Self-Study Problems: A Nanobody Against a DUF4367 Domain-Containing Protein

The target is a DUF4367 domain-containing protein from Bacillota; the sequence shown may be only one of its domains. The binder is a nanobody of 123 residues. Residues are numbered sequentially along each chain, not by an antibody numbering scheme.

Target sequence: MGTYVEKPSLKVDWEQYADHATNDSMVKRGINQEMVDSYVANGKALSQGNGKYAFVSRDGVAVVTSNGKLVTTWSSANFDANMLEIVDKLFGKGK

Starting binder sequence: QVQLVESGGGLVQAGGSLRLSCAASGRTSIIKVMGWFRQAPGKERESVAAISLSDGSTHYADSVKGRFTISRDNSKNTVYLQMNSLKPEDTAVYYCAAKRSSRLDFDFIFLYWGQGTQVTVSS

Backbone model:
Amino acid sequence: MGTYVEKPSLKVDWEQYADHATNDSMVKRGINQEMVDSYVANGKALSQGNGKYAFVSRDGVAVVTSNGKLVTTWSSANFDANMLEIVDKLFGKGK
Amino acid sequence: QVQLVESGGGLVQAGGSLRLSCAASGRTSIIKVMGWFRQAPGKERESVAAISLSDGSTHYADSVKGRFTISRDNSKNTVYLQMNSLKPEDTAVYYCAAKRSSRLDFDFIFLYWGQGTQVTVSS
């Protein structure tokens, strides 16, 4: 099993780390900052090591560093088989 | 659906070598990437190396480049970590991991994990 952790008290620091290239990439994928914040708030955290946490929700994933930098994010529309299986393990199979 | 079993850990003196093995069983056809992580006492788990099972391409953490080599034997569903020039700071539990994604980097979540094998490097 992967490294499930109790939910850390962690949020993306948009003021310190939001840059133009990151925001442009998110918008092209149909993702805004509010959606990322919801993934972090509602997601279950998986430690990836190296100070990174993947917050996994049914609606999307955000990978965030321990100091609040967004590394990457993607919505459930772009989940591959790996992510679908992870979501099933974390939340159970959907309705 | 996939089980991973590590072997080859042990005690070795600094400057020595060890070869770790990770055998995959079960629904192994769905696995695209295998890799190695390690965790020293009191430290966070860190990425070590990854290999694509399709084309053999590799990725290494900077701290092990030139000393460690990941390789595969697809006929045995096994990957190896050859660890040379070992240092006391390489002491850790080493975990084999696998994912259904073809990405080699460590930013994607590894789905399957082994139980780990201890490597201890004495000075």
């Amino acid at each position: 099993m992967g490294t499930y952790v109790e939910k850390p008290s962690l949020k993306v620091d948009w003021e310190q780390y939001a840059d133009h290239a990151t925001n442009d990439s998110m918008v092209k994928r149909g993702i805004n900052q509010e959606m990322v914040d919801s993934y972090v708030a509602n997601g279950k955290a998986l430690s990836q090591g190296n100070g990174k946490y993947a917050f996994v929700s049914r609606d999307g994933v955000a990978v965030v560093t321990s100091n609040g930098k967004l590394v990457t994010t993607w919505s459930s529309a772009n989940f591959d088989a790996n992510m679908l299986e992870i979501v099933d393990k974390l939340f159970g199979k959907g309705k | 659906q996939v089980q991973l079993v590590e072997s080859g850990g042990g005690l070795v003196q600094a400057g020595g070598s060890l070869r770790l093995s990770c055998a995959a069983s079960g629904r192994t056809s769905i696995i695209k990437v295998m890799g190695w992580f390690r965790q020293a006492p009191g430290k966070e788990r860190e990425s070590v190396a990854a290999i694509s099972l399709s084309d053999g391409s590799t990725h290494y953490a900077d701290s092990v480049k030139g000393r460690f080599t990941i390789s595969r034997d697809n006929s045995k569903n096994t990957v190896y970590l050859q660890m040379n020039s070992l240092k006391p700071e390489d002491t850790a539990v080493y975990y084999c991991a696998a994912k259904r994604s073809s990405r080699l980097d460590f930013d994607f979540i590894f789905l399957y994990w082994g139980q780990g094998t201890q490597v201890t490097v004495s000075s």

The structures are computed models, and every effect on binding given here comes from a computed judgement of the interface, with no experiment behind it.

In the starting model, the binder reaches the target mainly through its long CDR3. The binder's R100 packs on the target's A81 and N82, forms a backbone H-bond to N82 and makes a salt bridge with the target's E85. Further along the loop, D107 pairs with the target's K52, F108 packs on W74, and I109 packs on L46, Q48, A54, M83 and I86. L111 packs on E85, I86 and K89, and Y112 H-bonds to E85. The binder's framework adds E44, R45, S47 and W113 at the edge, around the target's G51, T3, N50 and the M1–G2 end.

Each problem changes the running best, meaning the best design so far. A variant replaces it only if it is predicted to bind better.

1. Problem: Classify the effect of R100M, in the binder's CDR3, on binding to the target as increased, decreased, or unchanged. Solution: Decreased, according to the prediction, so the starting design remains the running best. R100 packs on the target's A81 and N82 and pairs with the acidic E85. The model gives no reliable placement for M100, so its contacts are unknown. A likely reason is charge: methionine is neutral and cannot form a salt bridge with E85.

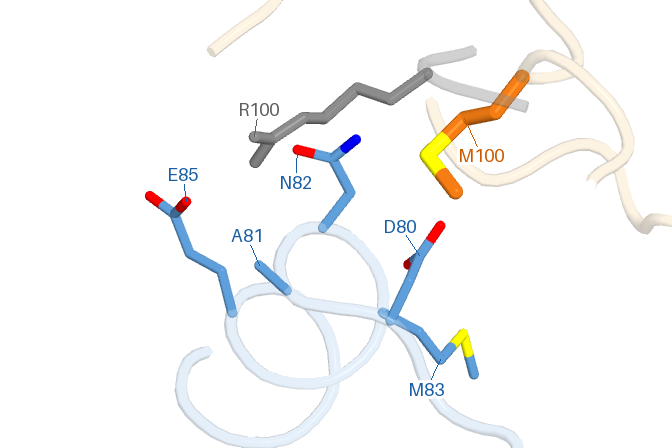
Close-up of R100M, with the old side chain gray, the new one orange and target residues including N82 and E85 blue. Here and below, any dashes link polar atoms that lie close in one sampled model; some don't hold up in repeat predictions, and the text doesn't count them.

2. Problem: True or false: the S101A + F106L variant, changed at two CDR3 positions, is predicted to bind the target less tightly than the running best does. Solution: True; it is predicted to bind less tightly, and neither mutation is kept. The old residues have only slight contact with the target, S101 near D80 and N82 and F106 near Q48. The variant's own placement is uncertain, so the contacts do not explain the loss, nor can it be assigned to either mutation.

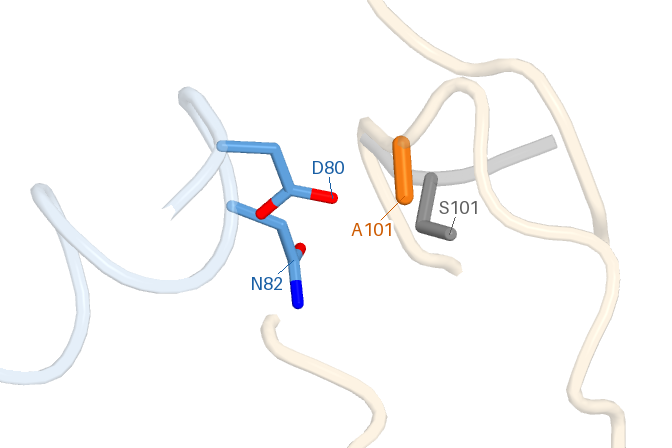
Close-up of S101A, with the old side chain gray, the new one orange and the target's D80 and N82 blue.

3. Problem: Predict the outcome of S101R + F108L, both in CDR3, on complex formation with the target. Solution: Complex formation is predicted to be strongly disfavoured, and the running best stands. S101 merely grazes the target's D80 and N82, while F108 packs on W74. The new side chains have no dependable modelled position. Leucine lacks the aromatic ring that F108 offers to W74, which may contribute, but the two mutations are not separated here.

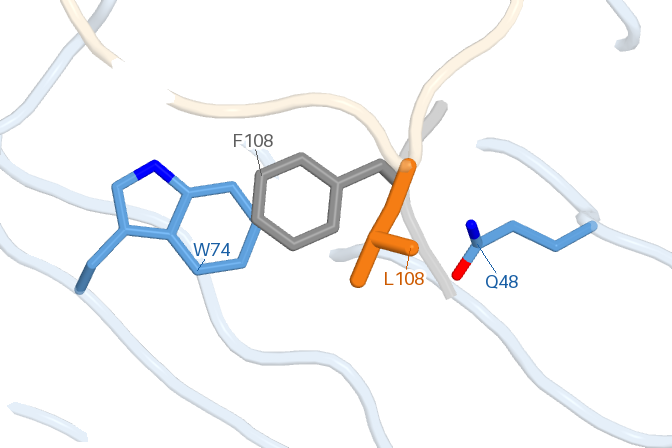
Close-up of F108L laid onto the earlier design's pose, with the old side chain gray, the new one orange and the target's Q48 and W74 blue.

4. Problem: Classify the effect of I109T, in CDR3, on binding to the target as increased, decreased, or unchanged. Solution: Increased, by prediction, and T109 is carried forward. I109 packs on the target's L46, Q48, A54, M83 and I86; T109 keeps the backbone H-bond to N82 but packs only on I86. The binder also shifts. S101 now packs on N82, F106 on T72 and F108 on L46, while the framework H-bonds of E44, R45 and S47 to the target's G51 and N50 are lost. Perhaps the smaller threonine leaves room for F108 to approach the nonpolar L46.

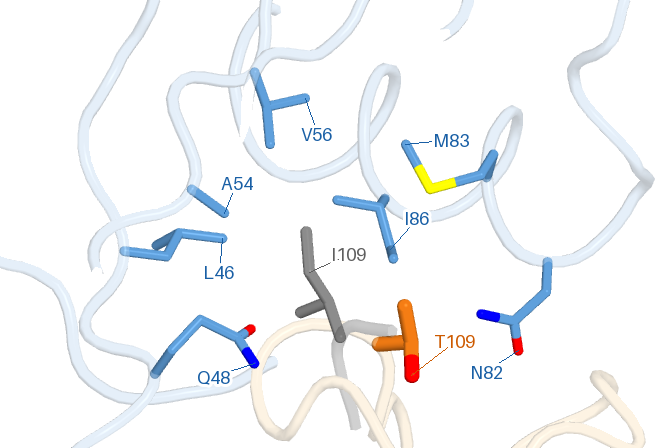
Close-up of I109T, with the old side chain gray, the new one orange and target residues including L46, N82 and I86 blue.

5. Problem: True or false: the D107I + F108V variant, altered at neighbouring CDR3 positions, is predicted to bind the target less tightly than the running best does. Solution: True; weaker binding is predicted, and both mutations are dropped. In the running best, F108 packs on the target's L46, A54, V56, W74, M83 and I86, and both residues make backbone H-bonds to Q48. I107 and V108 keep only light contact, and those H-bonds go, although W113 gains packing on G2. Valine is smaller than phenylalanine and probably fills the nonpolar site less well; the share due to D107I is unknown.

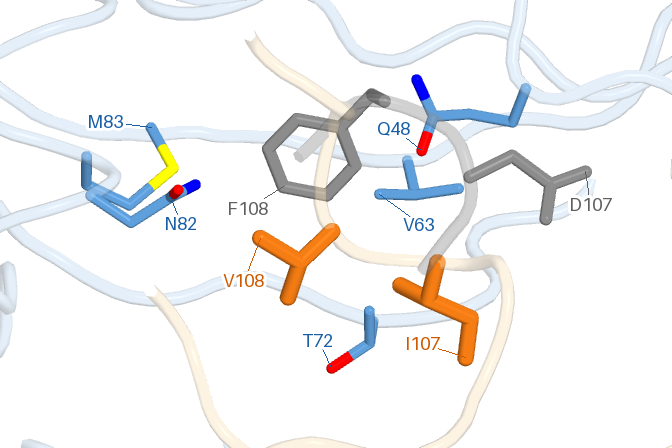
Close-up of D107I + F108V, the old binder laid onto the new pose, with old side chains gray, new ones orange and target residues including Q48 and M83 blue.

6. Problem: Predict the outcome of F108L, this time alone and with T109 present, on complex formation with the target. Solution: Complex formation is predicted to be strongly disfavoured, so F108 stays. It packs against the target's L46, A54, V56, W74, M83 and I86, whereas L108 cannot be placed with confidence. Leucine is also nonpolar, so greasiness alone seems insufficient; the missing aromatic ring is a plausible reason.

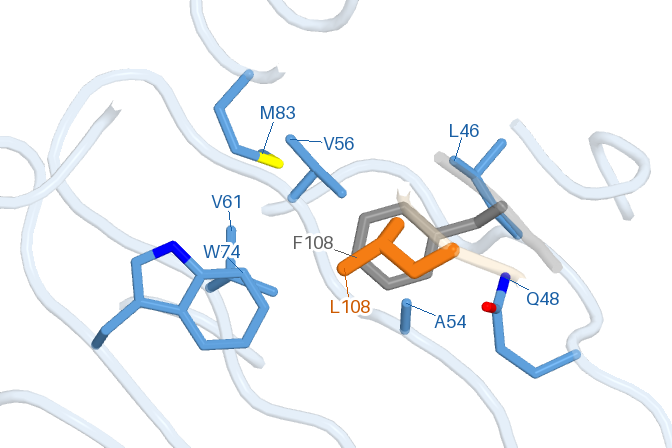
Close-up of F108L, with the old side chain gray, the new one orange and target residues including L46, W74 and M83 blue.

7. Problem: Classify the effect of F108K + Y112K, both in CDR3, on binding to the target as increased, decreased, or unchanged. Solution: Decreased, and by a wide margin, in the prediction; the running best is unchanged. F108 lies among the target's nonpolar side chains, and Y112 H-bonds to E85. Neither lysine has a trustworthy modelled position. A positive charge at 108 is probably a poor match for surroundings such as L46, V56 and W74, though the pair does not show how much each mutation costs.

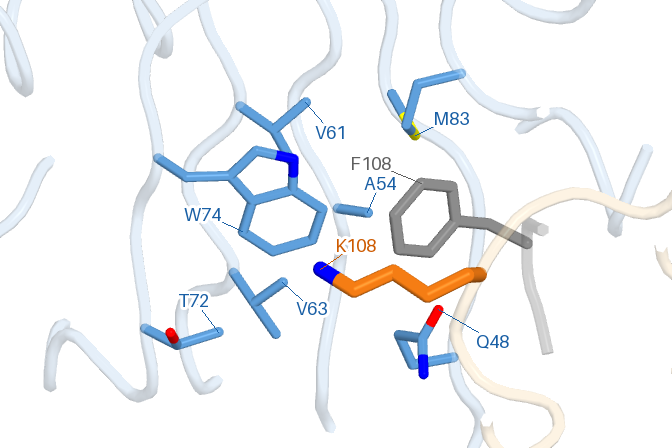
Close-up of F108K laid onto the earlier design's pose, with the old side chain gray, the new one orange and target residues including A54, W74 and M83 blue.

8. Problem: True or false: the F110I variant, changed in CDR3, is predicted to bind the target less tightly than the running best does. Solution: True; it is predicted to bind far less tightly, and F110 is retained. Its one listed contact is an H-bond between its backbone and that of the target's M1. I110 has no settled position in the model. As the listed bond does not involve the side chain, the contacts leave the size of this loss unexplained.

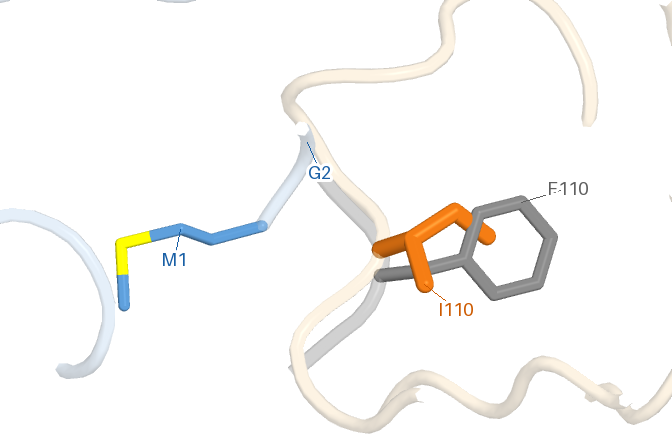
Close-up of F110I, with the old side chain gray, the new one orange and the target's M1 and G2 blue.

9. Problem: Predict the outcome of Y112R, near the end of CDR3, on complex formation with the target. Solution: Complex formation is predicted to be strongly disfavoured, and Y112 remains. Y112 H-bonds to the target's E85, while the position of R112 is not resolved with confidence. Arginine's charge is opposite to that of E85, so simple charge matching would not foretell this result, and the contacts do not explain it.

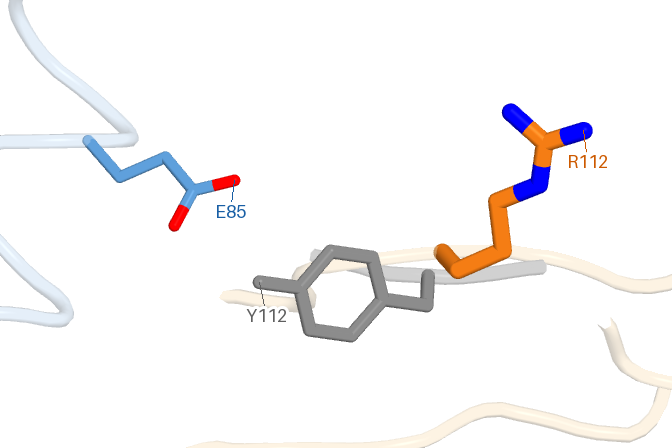
Close-up of Y112R laid onto the earlier design's pose, with the old side chain gray, the new one orange and the target's E85 blue.

10. Problem: Classify the effect of F106M + D107Y, both in CDR3, on binding to the target as increased, decreased, or unchanged. Solution: Increased, and strongly, by prediction; both mutations join T109 in the running best. F106 packs on the target's T72, whereas M106 packs on W74. Y107 keeps the backbone H-bond to Q48 that D107 makes and adds packing on Q48. Elsewhere D105 gains a backbone H-bond to Q48, F108 reaches V61 and W113 packs on G2, while F108 loses I86 and F110 loses its bond to M1. Tyrosine's larger, uncharged side chain may suit packing better than aspartate, but the gain belongs to the pair.

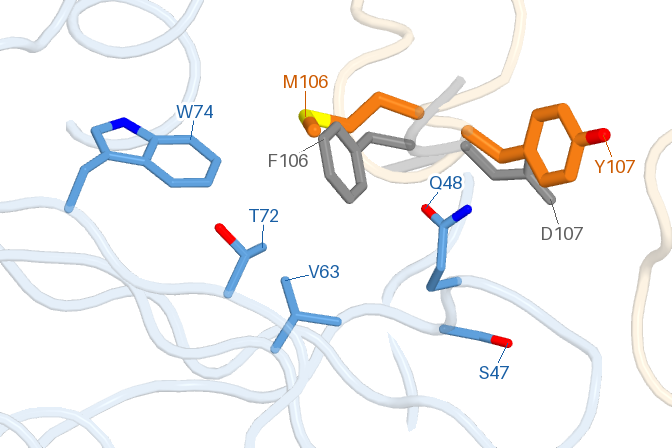
Close-up of F106M + D107Y, with old side chains gray, new ones orange and target residues including Q48, T72 and W74 blue.

11. Problem: True or false: the R100Y variant, changed in CDR3, is predicted to bind the target less tightly than the running best does. Solution: True; much weaker binding is predicted, and R100 stays. It packs on the target's N82, makes a backbone H-bond there and forms a salt bridge with E85. Y100 has no reliable placement. Tyrosine can pack and H-bond but normally carries no charge, so losing the partner for E85 is a reasonable explanation.

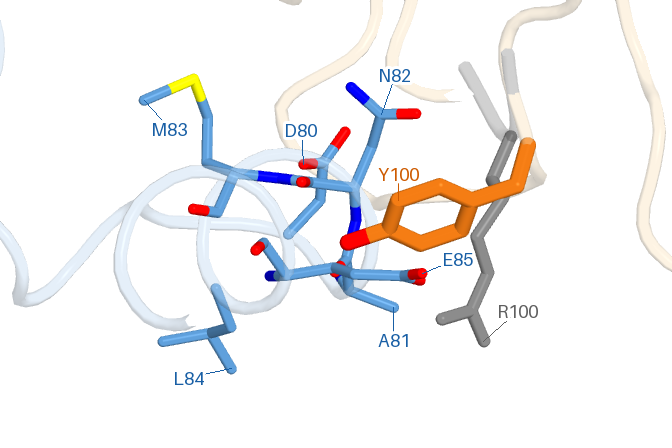
Close-up of R100Y laid onto the earlier design's pose, with the old side chain gray, the new one orange and target residues including N82 and E85 blue.

12. Problem: Predict the outcome of D105T + Y107F, both in CDR3, on complex formation with the target. Solution: Complex formation is predicted to be disfavoured, and neither mutation is adopted. D105 loses its backbone H-bond to the target's Q48, and T105 finds no lasting contact. F107 keeps the backbone H-bond and packing at Q48 and adds G2. E44 gains H-bonds to S47 and the backbone of G49, and F108 reaches M1, but R45 loses its H-bond to the backbone of G2 and W113 its packing on G2 and T3. The lost contacts may outweigh the new ones; the two mutations cannot be told apart.

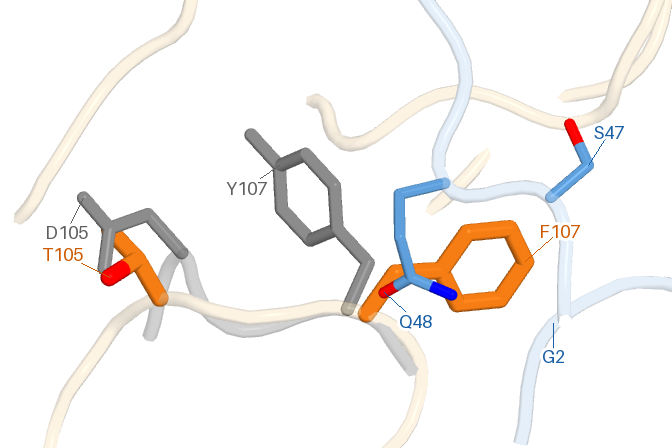
Close-up of D105T + Y107F, with old side chains gray, new ones orange and the target's G2, S47 and Q48 blue.

13. Problem: Classify the effect of F108L, now alongside M106 and Y107, on binding to the target as increased, decreased, or unchanged. Solution: Decreased, and greatly, in the prediction; F108 is kept. F108 packs on the target's L46, A54, V56, V61, V63, W74 and M83. L108 keeps the backbone H-bond to Q48 and packing on A54, V56, V61 and M83, but not on L46, V63 or W74. The binder shifts: F110 regains its bond to M1, while R45 loses G2, D105 loses Q48 and M106 loses W74. Leucine's smaller, nonaromatic side chain probably fills this site less completely.

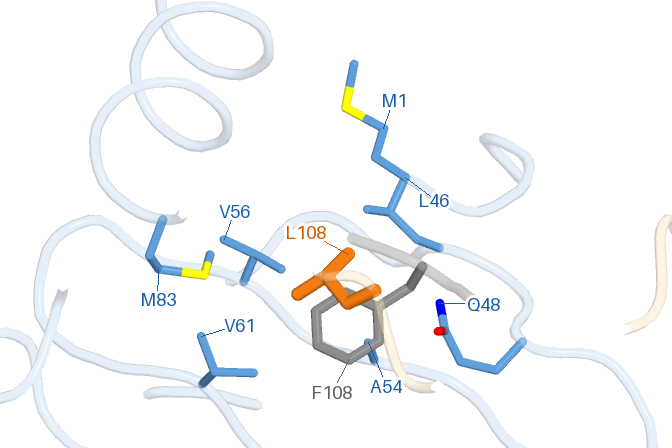
Close-up of F108L, with the old side chain gray, the new one orange and target residues including L46, V56 and M83 blue.

14. Problem: True or false: the R100N variant, changed in CDR3, is predicted to bind the target less tightly than the running best does. Solution: True; it is predicted to bind far less tightly, so R100 stays. N100 preserves the backbone H-bond to the target's N82 but loses the packing there and the salt bridge with E85. M106 gains T72, F110 regains M1 and L111 reaches M1, while R45 and W113 lose contacts at G2 and Y112 no longer packs on E85. Asparagine is shorter and neutral, which plausibly accounts for the missing salt bridge.

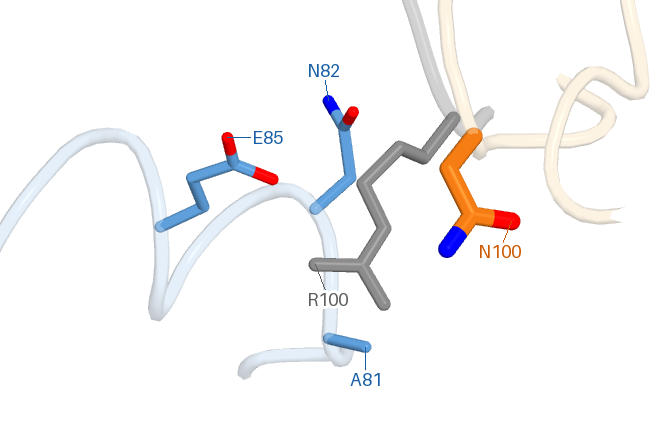
Close-up of R100N, with the old side chain gray, the new one orange and the target's A81, N82 and E85 blue.

15. Problem: Predict the outcome of K99R + F108W, both in CDR3, on complex formation with the target. Solution: Complex formation is predicted to be strongly disfavoured, and the running best holds. K99 only brushes the target's N82, whereas F108 is surrounded by nonpolar target side chains. Neither new residue is placed reliably. Tryptophan is aromatic but bulkier than phenylalanine, so it may not fit the same space, though K99R could also play a part.

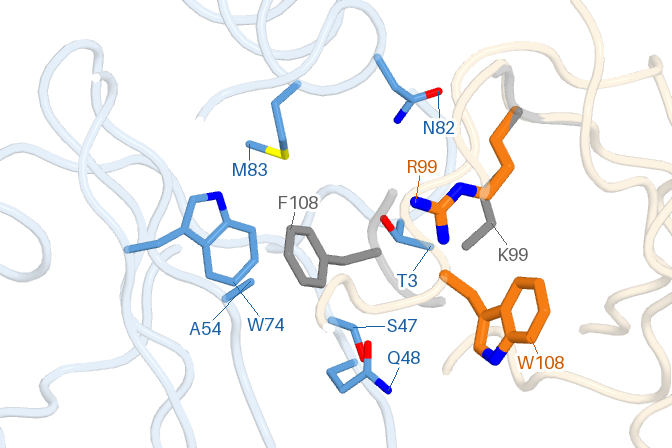
Close-up of K99R + F108W laid onto the earlier design's pose, with old side chains gray, new ones orange and target residues including A54, W74 and N82 blue.

16. Problem: Classify the effect of R100M + L111F, both in CDR3, on binding to the target as increased, decreased, or unchanged. Solution: Decreased, by a large margin, according to the prediction; both original residues stay. R100 pairs with the target's E85, and L111 packs on N82, E85, I86 and K89. The model is unsure where M100 and F111 go. Loss of the positive charge at 100 is a likely contributor, but the effect of L111F alone remains open.

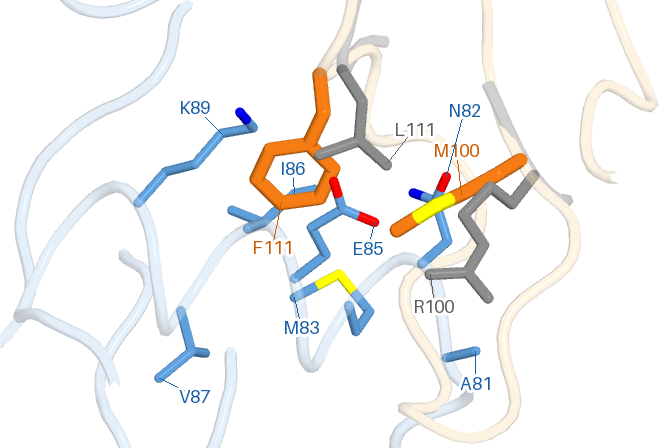
Close-up of R100M + L111F laid onto the earlier design's pose, with old side chains gray, new ones orange and target residues including E85, I86 and K89 blue.

17. Problem: True or false: the R100W + Y107R variant, changed twice in CDR3, is predicted to bind the target less tightly than the running best does. Solution: True; far weaker binding is predicted, and neither mutation is kept. R100 contacts the target's N82 and E85, and Y107 packs on Q48 besides its backbone H-bond there. Both replacements lack a confident position. Tryptophan cannot replace arginine's charge opposite E85, which may matter, but Y107R changes at the same time.

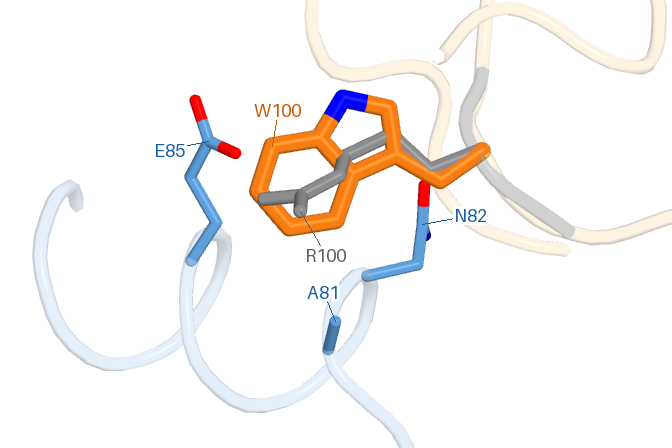
Close-up of R100W laid onto the earlier design's pose, with the old side chain gray, the new one orange and the target's A81, N82 and E85 blue.

18. Problem: Predict the outcome of S101R, alone in CDR3, on complex formation with the target. Solution: Complex formation is predicted to be disfavoured, and S101 is retained. S101 packs on the target's N82; R101 keeps that packing and adds a salt bridge with D80. The listed contacts therefore look richer, not poorer, and do not explain the result. An added salt bridge need not bring a predicted gain.

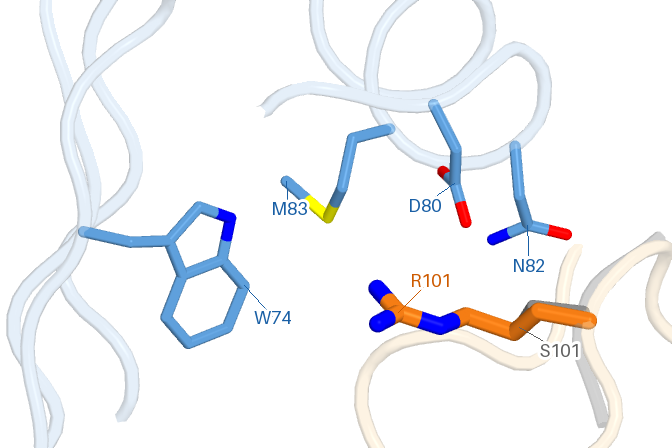
Close-up of S101R, with the old side chain gray, the new one orange and target residues including D80 and N82 blue.

The overall best is the starting design with F106M, D107Y and I109T. It is predicted to bind far better than the start, and its modelled interface is confident.

Final binder sequence: QVQLVESGGGLVQAGGSLRLSCAASGRTSIIKVMGWFRQAPGKERESVAAISLSDGSTHYADSVKGRFTISRDNSKNTVYLQMNSLKPEDTAVYYCAAKRSSRLDMYFTFLYWGQGTQVTVSS

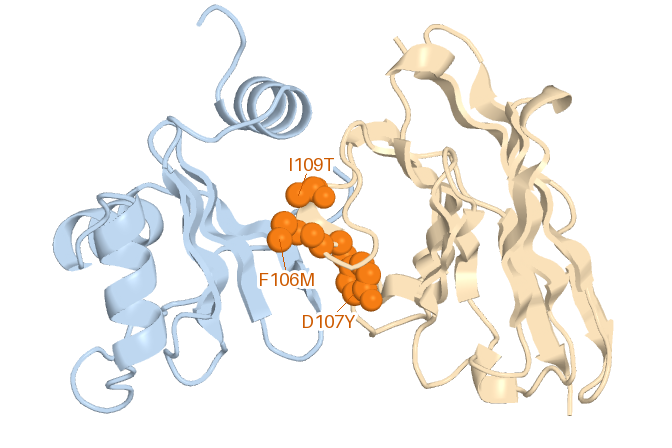
The whole final complex, target pale blue and binder pale orange, with the side chains that differ from the start as orange spheres.

What does this target want from a binder? The predictions favor phenylalanine at the binder's 108, set among the target's L46, A54, V56, V61, V63, W74 and M83. Leucine fails there even alone, and valine, lysine and tryptophan fail in pairs, so avoid smaller, charged or bulkier replacements, with less certainty for those tested only in pairs.

At 100, the predictions favor a long, positively charged arginine facing the target's E85. Neutral methionine, tyrosine and asparagine each fail alone. Nearby, Y112 is best kept: arginine fails alone, and lysine fails alongside F108K.

At 109, the smaller, polar threonine is favored over isoleucine, even though it makes fewer direct contacts. At 106 and 107, methionine and tyrosine are favored together, near the target's W74 and Q48; their separate contributions are unknown. Serine at 101 is preferred to arginine, despite arginine's salt bridge with D80. F110 should also stay, although its contacts do not show why isoleucine fails.

L111 and D105 make useful-looking contacts, with the target's helix and with Q48, but were changed only in pairs, so their own importance is unsettled. The broad lesson is to fill the nonpolar site with a well-sized aromatic ring, keep a positive charge opposite E85, and not judge a mutation by its number of contacts alone.